Binder design against a helical surface of an Rrf2 family regulator

A tyrosine lies among phenylalanines, leucines and isoleucines on a largely helical surface of the target, an Rrf2 family transcriptional regulator from Bacteroidota. Charged side chains border this oily patch. The starting design, a 64-residue minibinder, laid two helices across it. All structures and outcomes here were computed, with effects on binding inferred from modelled complexes and never measured.

Target sequence: MLSQKCKYAIRAILHLATHTGTNEKKNIKVLAGELKIPTPYLGKILQGLVPKNIISSIKGPNGGFFMTEKNLKTPLITIVEAIDGLSFFETCGLGLEECSDTHPCPIHNDFKKIRTFYQNLLVKKTIGKFSVEIKDKEWSLVR

Starting binder sequence: DDSEKEEFLKSILKVLKKYNGKDPKLLENILFIMILFFFANKGSLSDSVKKLFDEAVKLLKKLN

Predicted structure:
């Protein structure tokens, strides 16, 4: 199952990449307000991704988060791996419990097709490429 | 390729039509994946793919 942390991370990273220039810092309080995510929660999520080279930060009271050119070349799947791991793509994890290739539920093959498409999208799209495809329209799954 | 996109959306519809109401996280995950699908295609959906997408959105709204 996709965690809420992972959804928040993807939303925040894509929002930042879409609305700021390369290496342009954005304050965590401003970013969290724009996304309607609690500031300390979002800050903890994004700080955990800095050591994984997914996003960059400047520490301190005037610090913030930014995307380097290298960060923008990162596939979206890397965000999912860093937060949830890849076990979701090995199981029927869209909401049905204990569904497998050896013990299929009535919609197992449909979940497998959905999961495969989602995995391929996350592997093929980088942060930068996907952000260019997003226009300045509202990007939110919580509204 | 439109065939792959149609197959994906048909699978979404089958899951939603069999949704039993017990897992609201399933609906949230499907919505998130569909939004990623929409932006990955730059809103450039053929008529047949768009009809399936719109049907899935309508069903998601009904199930919420």
């Amino acid at each position: 199952m996709l965690s809420q942390k992972c959804k928040y991370a993807i939303r925040a990273i894509l929002h930042l990449a879409t609305h700021t220039g390369t290496n342009e810092k954005k304050n965590i309080k401003v970013l969290a307000g724009e996304l309607k995510i609690p500031t300390p929660y979002l800050g903890k999520i994004l700080q955990g991704l800095v050591p994984k080279n997914i996003i960059s930060s400047i520490k301190g009271p005037n610090g913030g988060f930014f995307m380097t050119e290298k960060n923008l070349k990162t596939p979206l799947i890397t965000i999912v791996e860093a937060i949830d791991g890849l076990s979701f793509f090995e199981t029927c994890g869209l909401g049905l419990e204990e569904c497998s290739d050896t013990h299929p539920c009535p919609i197992h093959n449909d979940f497998k097709k959905i999961r495969t498409f989602y995995q391929n999208l996350l592997v093929k799209k980088t942060i930068g490429k996907f952000s260019v495809e997003i226009k300045d329209k509202e990007w939110s799954l919580v509204r | 390729d439109d065939s792959e996109k149609e197959e994906f959306l048909k699978s979404i519809l089958k899951v939603l039509k069999k949704y039993n109401g017990k897992d609201p996280k399933l609906l949230e995950n499907i919505l998130f994946i569909m939004i990623l699908f929409f932006f990955a295609n730059k809103g450039s959906l053929s008529d047949s793919v768009k009809k399936l997408f719109d049907e899935a959105v309508k069903l998601l709204k009904k199930l919420n």

Each trial changed binder residues in the baseline, the best design up to that point. The partners they contact are always target residues.

Trial 1 changed Lys14 to Gln, Leu31 to Phe and Leu36 to Val, and computed binding went down. In the binder's first helix, position 14 stayed against target Asp110. In the second, Phe31 found new partners in Leu141 and Val142, but Val36 kept only Tyr118, whereas leucine had also reached Leu121 and Phe130. The shorter branch may have left that hydrophobic patch underfilled.

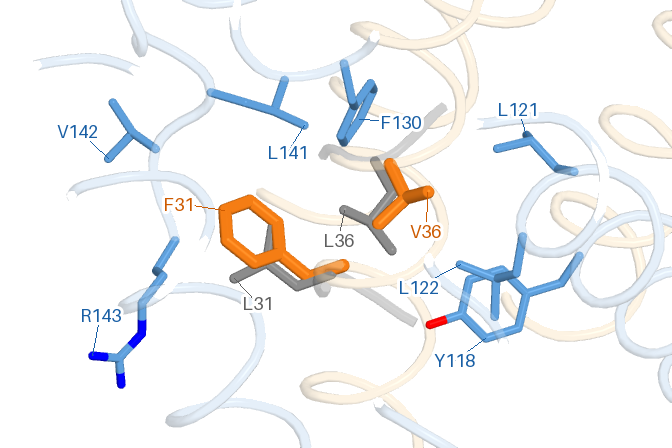
Leu36 to Val and Leu31 to Phe near target Tyr118, Leu121, Phe130 and Leu141, with old side chains gray, new ones orange and target residues blue. Only one of the repeated predictions is pictured each time, with dashes for its possible hydrogen bonds; the text goes by what most predictions agree on, which may be fewer bonds.

Trial 2 combined Phe8 to Pro, Val15 to Phe and Ile33 to Val, and it underperformed badly in silico. No reliable complex emerged. Binder Phe8 had covered target Ile114 and Phe117, Val15 had sat against Asp110, Phe111 and Ile114, and Ile33 had met Tyr118. A helix-breaking proline or crowding at position 15 could each be responsible.

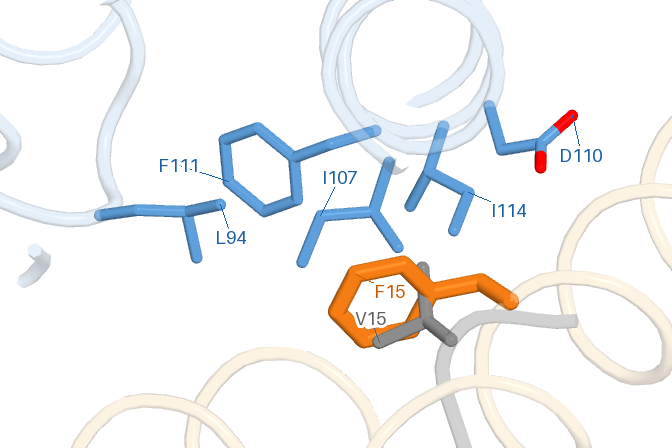
Val15 to Phe beside target Asp110, Phe111 and Ile114.

In trial 3, Asp23 to Ser, Glu28 to Phe and Lys42 to Arg were together predicted to be very damaging. The binder could not be placed with confidence. Its Glu28 had formed a salt bridge with target Lys7, which phenylalanine cannot do, while the loop residues Asp23 and Lys42 had grazed Met1 and rested on Glu133, respectively. The cause remained unclear.

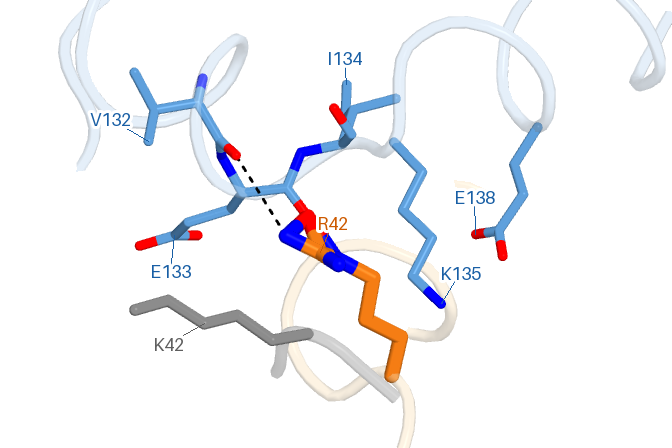
Lys42 to Arg near target Glu133, Ile134 and Glu138.

Trial 4, Phe39 to Tyr with Ala40 to Ile, ranked far lower. At the end of the binder's second helix, position 39 kept target Ile134 but lost Phe130 and Trp139. Ile40 reached beyond alanine's partner, Leu121, to Lys125 and Phe130. Its extra bulk may have displaced the neighboring ring.

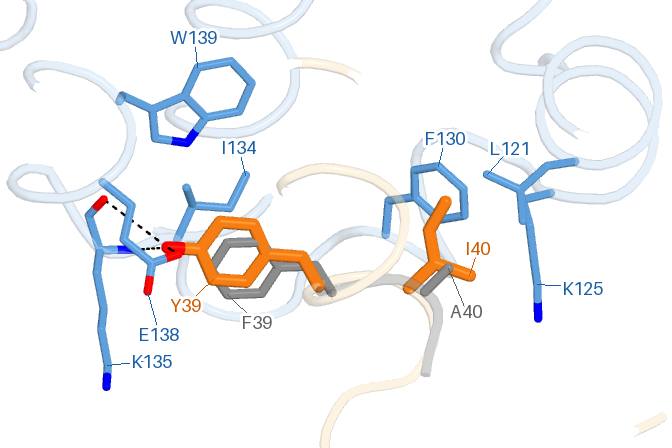
Phe39 to Tyr and Ala40 to Ile among target Leu121, Lys125, Phe130 and Ile134.

With Leu26 to Val and Phe32 to Leu in trial 5, computed binding fell sharply, and the model gave no trustworthy arrangement. Binder Leu26 had lain against target Leu94 and Phe111, and Phe32 against Leu2, Lys7 and Ile10. Shrinking both side chains plausibly removed too much nonpolar surface.

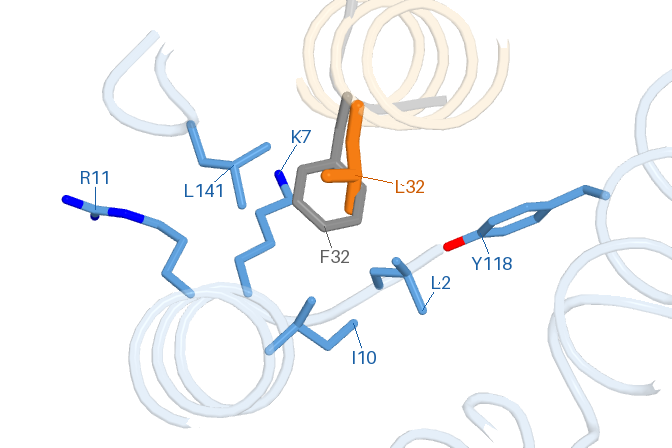
Phe32 to Leu near target Leu2, Lys7 and Ile10.

Trial 6 changed Lys5 to Asn and Lys25 to Glu, and it outperformed the baseline in silico. Binder position 5 went from no consistent contact to brushing target Phe117, and position 25 traded a faint touch on Met1 for one on Leu2. These contacts explain little, although less positive charge might suit the nearby target Lys7. Both changes entered the baseline.

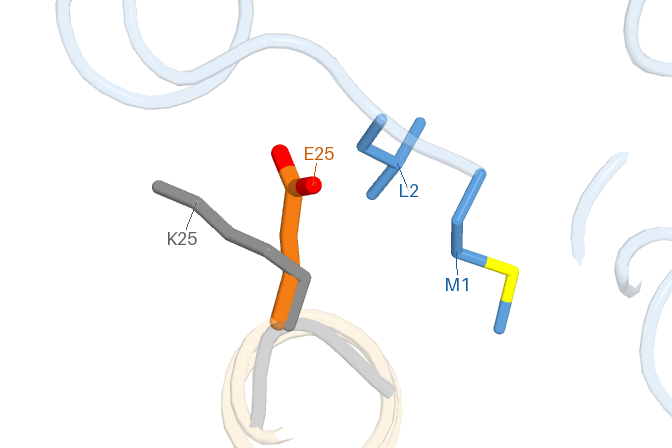
Lys25 to Glu beside target Met1 and Leu2.

Ile33 to Met and Phe39 to Ile, in trial 7, were predicted to be tolerated, with no clear gain. The flexible binder Met33 added target Ile114 to its contact with Tyr118. Ile39 held Phe130 and Ile134 but gave up Trp139 and Leu141. Gains and losses may have balanced, and the baseline stood.

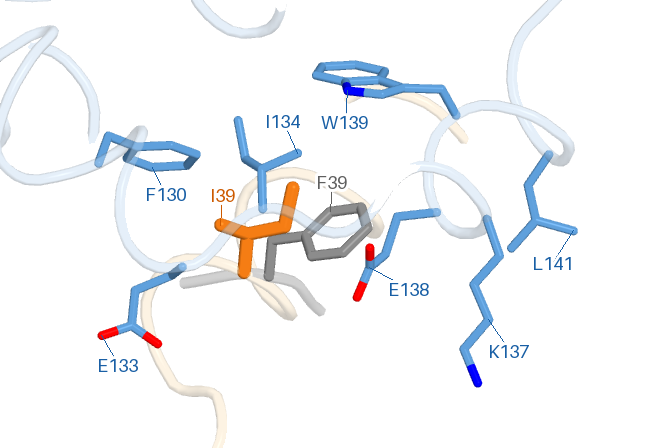
Phe39 to Ile near target Phe130, Ile134, Trp139 and Leu141.

Trial 8 brought Glu7 to Gln, Leu36 to Phe and Phe38 to Leu, and ranked much lower. Binder position 7 lost its salt bridge to target Lys113, while position 38 stayed on Trp139. Phe36 extended past Tyr118 and Phe130 to Ile10, Leu76, Leu121 and Leu122. Touching more residues need not mean fitting better, and the ring may have been too large for this space.

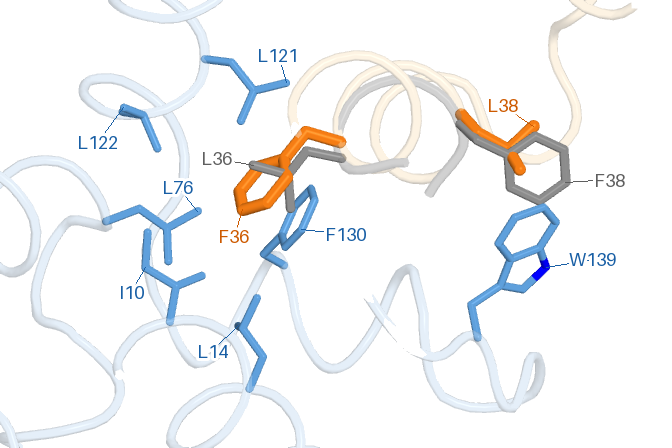
Leu36 to Phe and Phe38 to Leu with target Ile10, Leu76, Leu121, Phe130 and Trp139.

In trial 9, Glu7 to Ile and Glu28 to Asp left computed binding about level, and neither was kept. Binder Ile7 still leaned on target Lys113 without the salt bridge. Asp28 paired with target Lys7, which glutamate had only grazed in this baseline. The Lys113 bridge therefore looked dispensable.

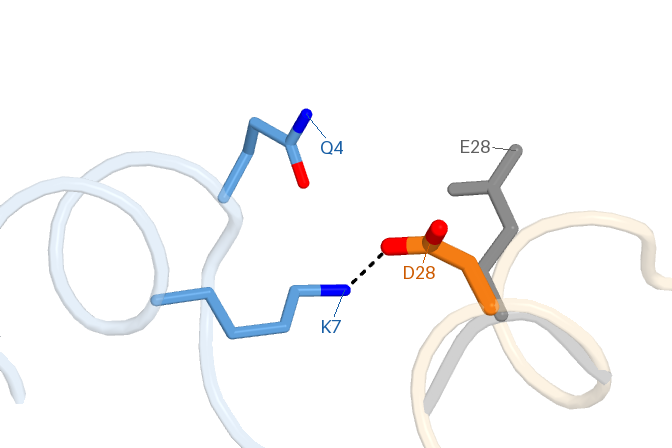
Glu28 to Asp near target Gln4 and Lys7.

Trial 10 paired Phe32 to Met with Lys42 to Asn and underperformed by a wide margin in silico. No dependable binding position was found. Binder Phe32 had spanned target Leu2, Lys7, Ile10 and Arg11, and Lys42 had formed a salt bridge with Asp136. As in trial 5, the ring at position 32 was gone, but the lost charge could also have mattered.

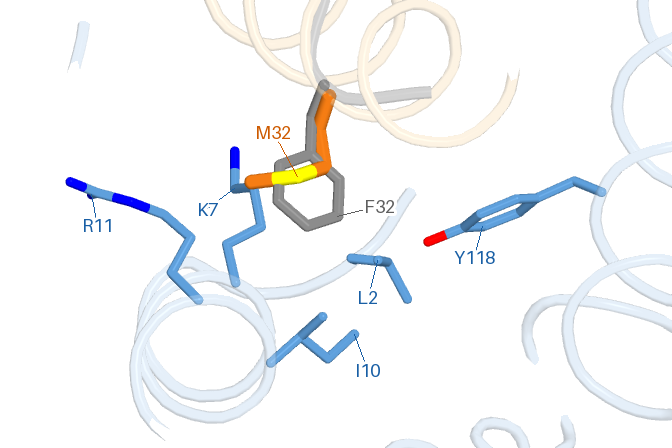
Phe32 to Met among target Leu2, Lys7, Ile10 and Arg11.

Leu26 to Gln and Phe37 to Tyr were predicted to be damaging in trial 11. Binder position 26 kept target Phe111 but lost Met1, and position 37 remained against Phe117. Both changes put polar groups beside aromatic rings, where shedding water may have cost more than it returned.

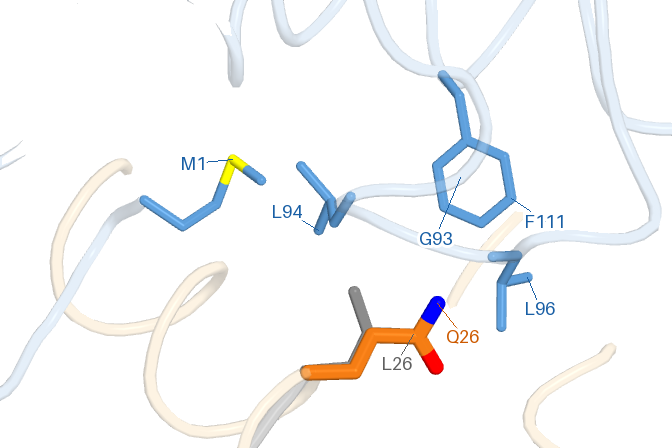
Leu26 to Gln near target Met1, Leu94 and Phe111.

Trial 12 changed Lys18 to Ala and Asn41 to Tyr, and computed binding went up. Binder Ala18 kept the contact with target Ile107 without bringing a charge to that nonpolar residue. Loop position 41, previously without a steady partner, gained a backbone hydrogen bond to Lys137. Binder Ser11 also regained its hydrogen bond to Asp110. Either change may have helped, and both were carried forward.

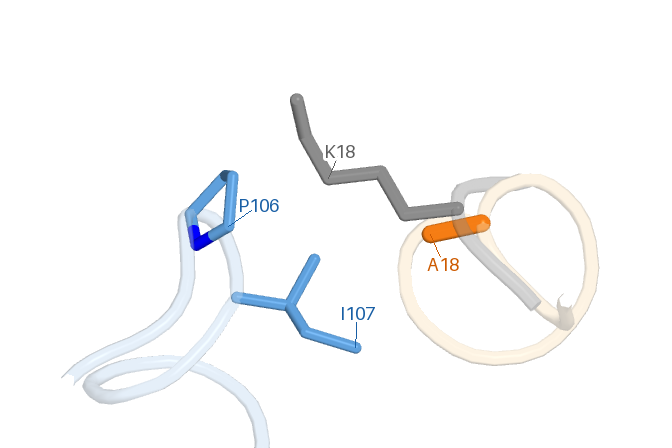
Lys18 to Ala beside target Pro106 and Ile107.

Trial 13, with Asp23 to Arg, Leu36 to Ala and Gly43 to Trp, ranked far below the baseline. The predicted placement became unreliable. Binder Asp23 had rested on target Leu96, Leu36 had filled the space by Tyr118, Leu121 and Phe130, and Gly43 had skimmed Lys137. Alanine would leave a gap at position 36, though either loop change might also have been disruptive.

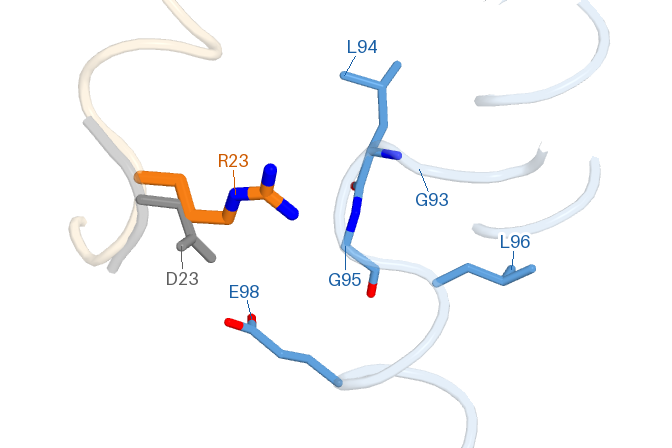
Asp23 to Arg beside target Leu94, Gly95 and Leu96.

Glu7 to Lys, Glu28 to Asp and Phe38 to Trp were predicted to be roughly neutral in trial 14 and were not retained. Binder position 7 lost its salt bridge to target Lys113, and position 28 was left just touching target Lys7. Trp38 moved from Lys137 and Leu141 to Trp139. These edge positions seemed to allow some rearrangement.

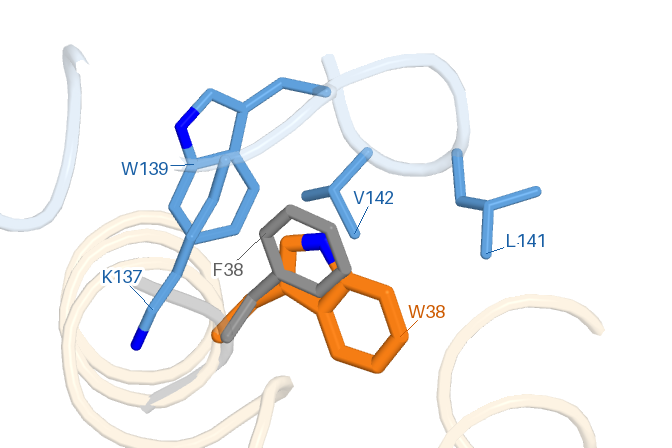
Phe38 to Trp near target Lys137, Trp139 and Leu141.

In trial 15, Phe8 to Val and Ala40 to Trp sent computed binding steeply down. Binder Val8 kept target Phe117 but no longer reached Ile114. Trp40 left alanine's spot on Phe130 for Leu121, Lys124 and Lys125. Together with trial 4, this suggested little room at position 40, though the smaller residue at position 8 may have shared the blame.

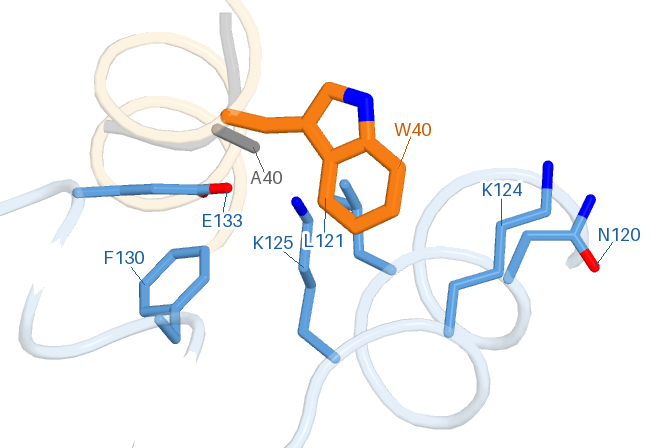
Ala40 to Trp near target Leu121, Lys124, Lys125 and Phe130.

Trial 16 changed Ser11 to Asn and Lys14 to Arg, and it strongly underperformed in silico. Binder position 11 lost its hydrogen bond to target Asp110, while Arg14 gained a salt bridge to the same residue. Binder Ile33 also slipped off Ile114 and Phe117. The larger asparagine may have pried apart surfaces that serine allowed to sit close.

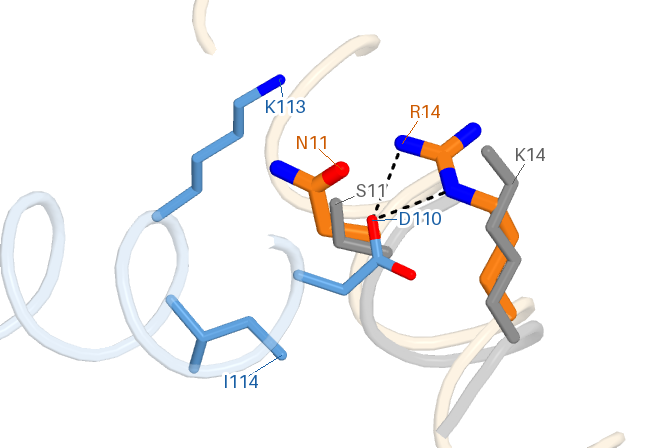
Ser11 to Asn and Lys14 to Arg facing target Asp110, Lys113 and Ile114.

Trial 17, Glu28 to Leu with Phe38 to Leu, ranked lower. Binder Leu28 could not keep the salt bridge to target Lys7, although binder Glu25 took it up. Leu38 made a backbone hydrogen bond to Lys137 but lost the ring's packing against Lys137 and Leu141. That reduced cover, or the loss of binder Asn29's hydrogen bond to target Lys7, may explain the drop.

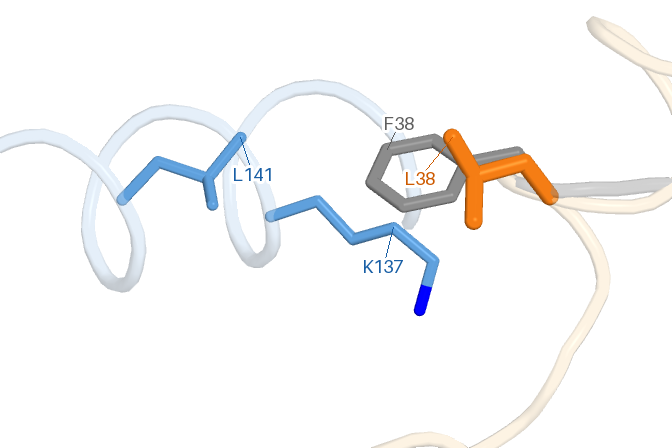
Phe38 to Leu beside target Lys137 and Leu141.

In trial 18, Phe32 to Tyr, Met34 to Leu and Phe39 to Tyr were predicted to be advantageous. Binder Tyr32 kept target Lys7, Ile10 and Tyr118, added Leu2 and formed a hydrogen bond to Tyr118. Tyr39 kept Phe130, Ile134 and Lys137 and formed one to Glu138. Position 34 had no steady contact before or after. Each new hydroxyl found a partner while its ring stayed packed, a plausible source of the gain. All three changes joined the baseline. Tyr39 had also appeared in trial 4, which cast further suspicion on Ile40 there, although the baselines differed.

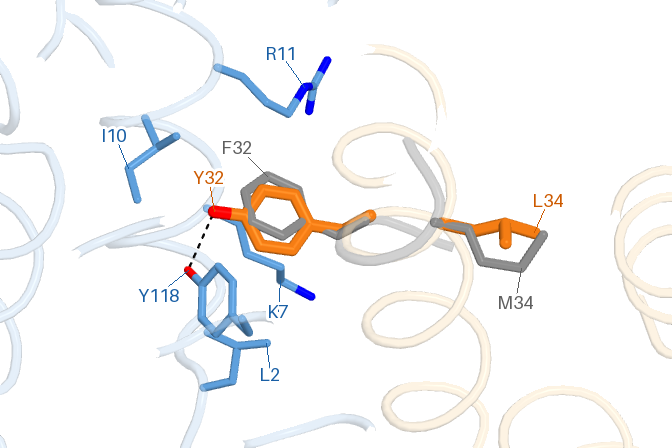
Phe32 to Tyr and Met34 to Leu, with target Leu2, Lys7, Ile10 and Tyr118.

Trial 19 combined Phe37 to Tyr with Gly43 to Ala, and computed binding dropped a long way. Binder Tyr37 stayed against target Phe117 with no hydrogen bond to the target, and Ala43 lost glycine's backbone hydrogen bond to Lys137. The salt bridges to target Lys7 and Lys113 also disappeared. An unpaired hydroxyl or a stiffer loop could have shifted the binder.

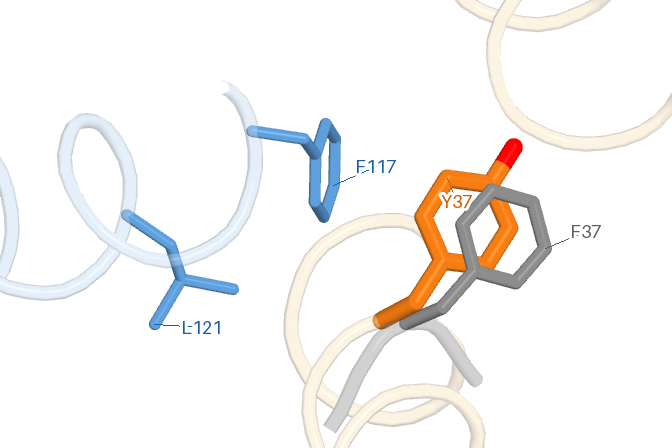
Phe37 to Tyr beside target Phe117 and Leu121.

The best design was that of trial 18, carrying Lys5 to Asn, Lys18 to Ala, Lys25 to Glu, Phe32 to Tyr, Met34 to Leu, Phe39 to Tyr and Asn41 to Tyr. It ranked far higher than the start, with a confidently predicted interface.

Final binder sequence: DDSENEEFLKSILKVLKAYNGKDPELLENILYILILFFYAYKGSLSDSVKKLFDEAVKLLKKLN

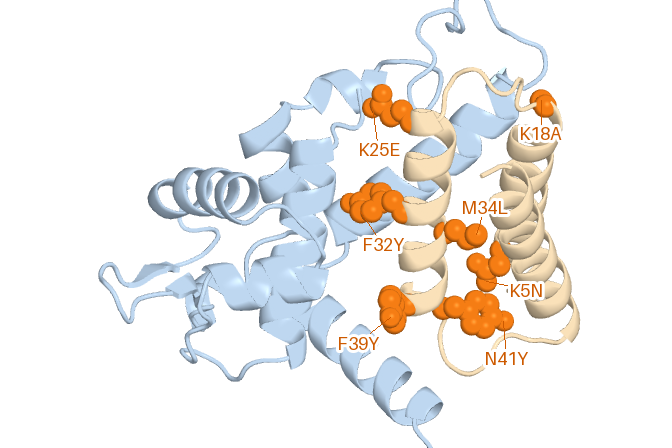
The whole final complex, with the target pale blue, the binder pale orange and side chains that differ from the start as orange spheres.

Because changes always came in groups, the preferences at single positions remain inferences. The predictions favor a closely fitted hydrophobic core: binder Phe8, Ile12, Val15, Ile33 and Phe37 over target Ile114 and Phe117, Leu26 against Leu94 and Phe111, and a medium-sized Leu36 against Tyr118 and Phe130. They favor tyrosine at binder positions 32 and 39, where the ring can pack and the hydroxyl can reach target Tyr118 or Glu138, and an aromatic residue at 38. Small residues suit binder position 11, where serine bonds to target Asp110, and position 40, beside Phe130.

Around the rim, the predictions favor an acid at binder position 28 and Asn29 facing target Lys7, and a loop with Tyr41 and Gly43 making backbone hydrogen bonds to Lys137, while binder position 7 is permissive. They argue against losing the ring at 32, resizing Leu36, enlarging positions 11 or 40, putting proline in the first helix, and adding polar groups at 26 or 37, where the target offers mostly nonpolar surface.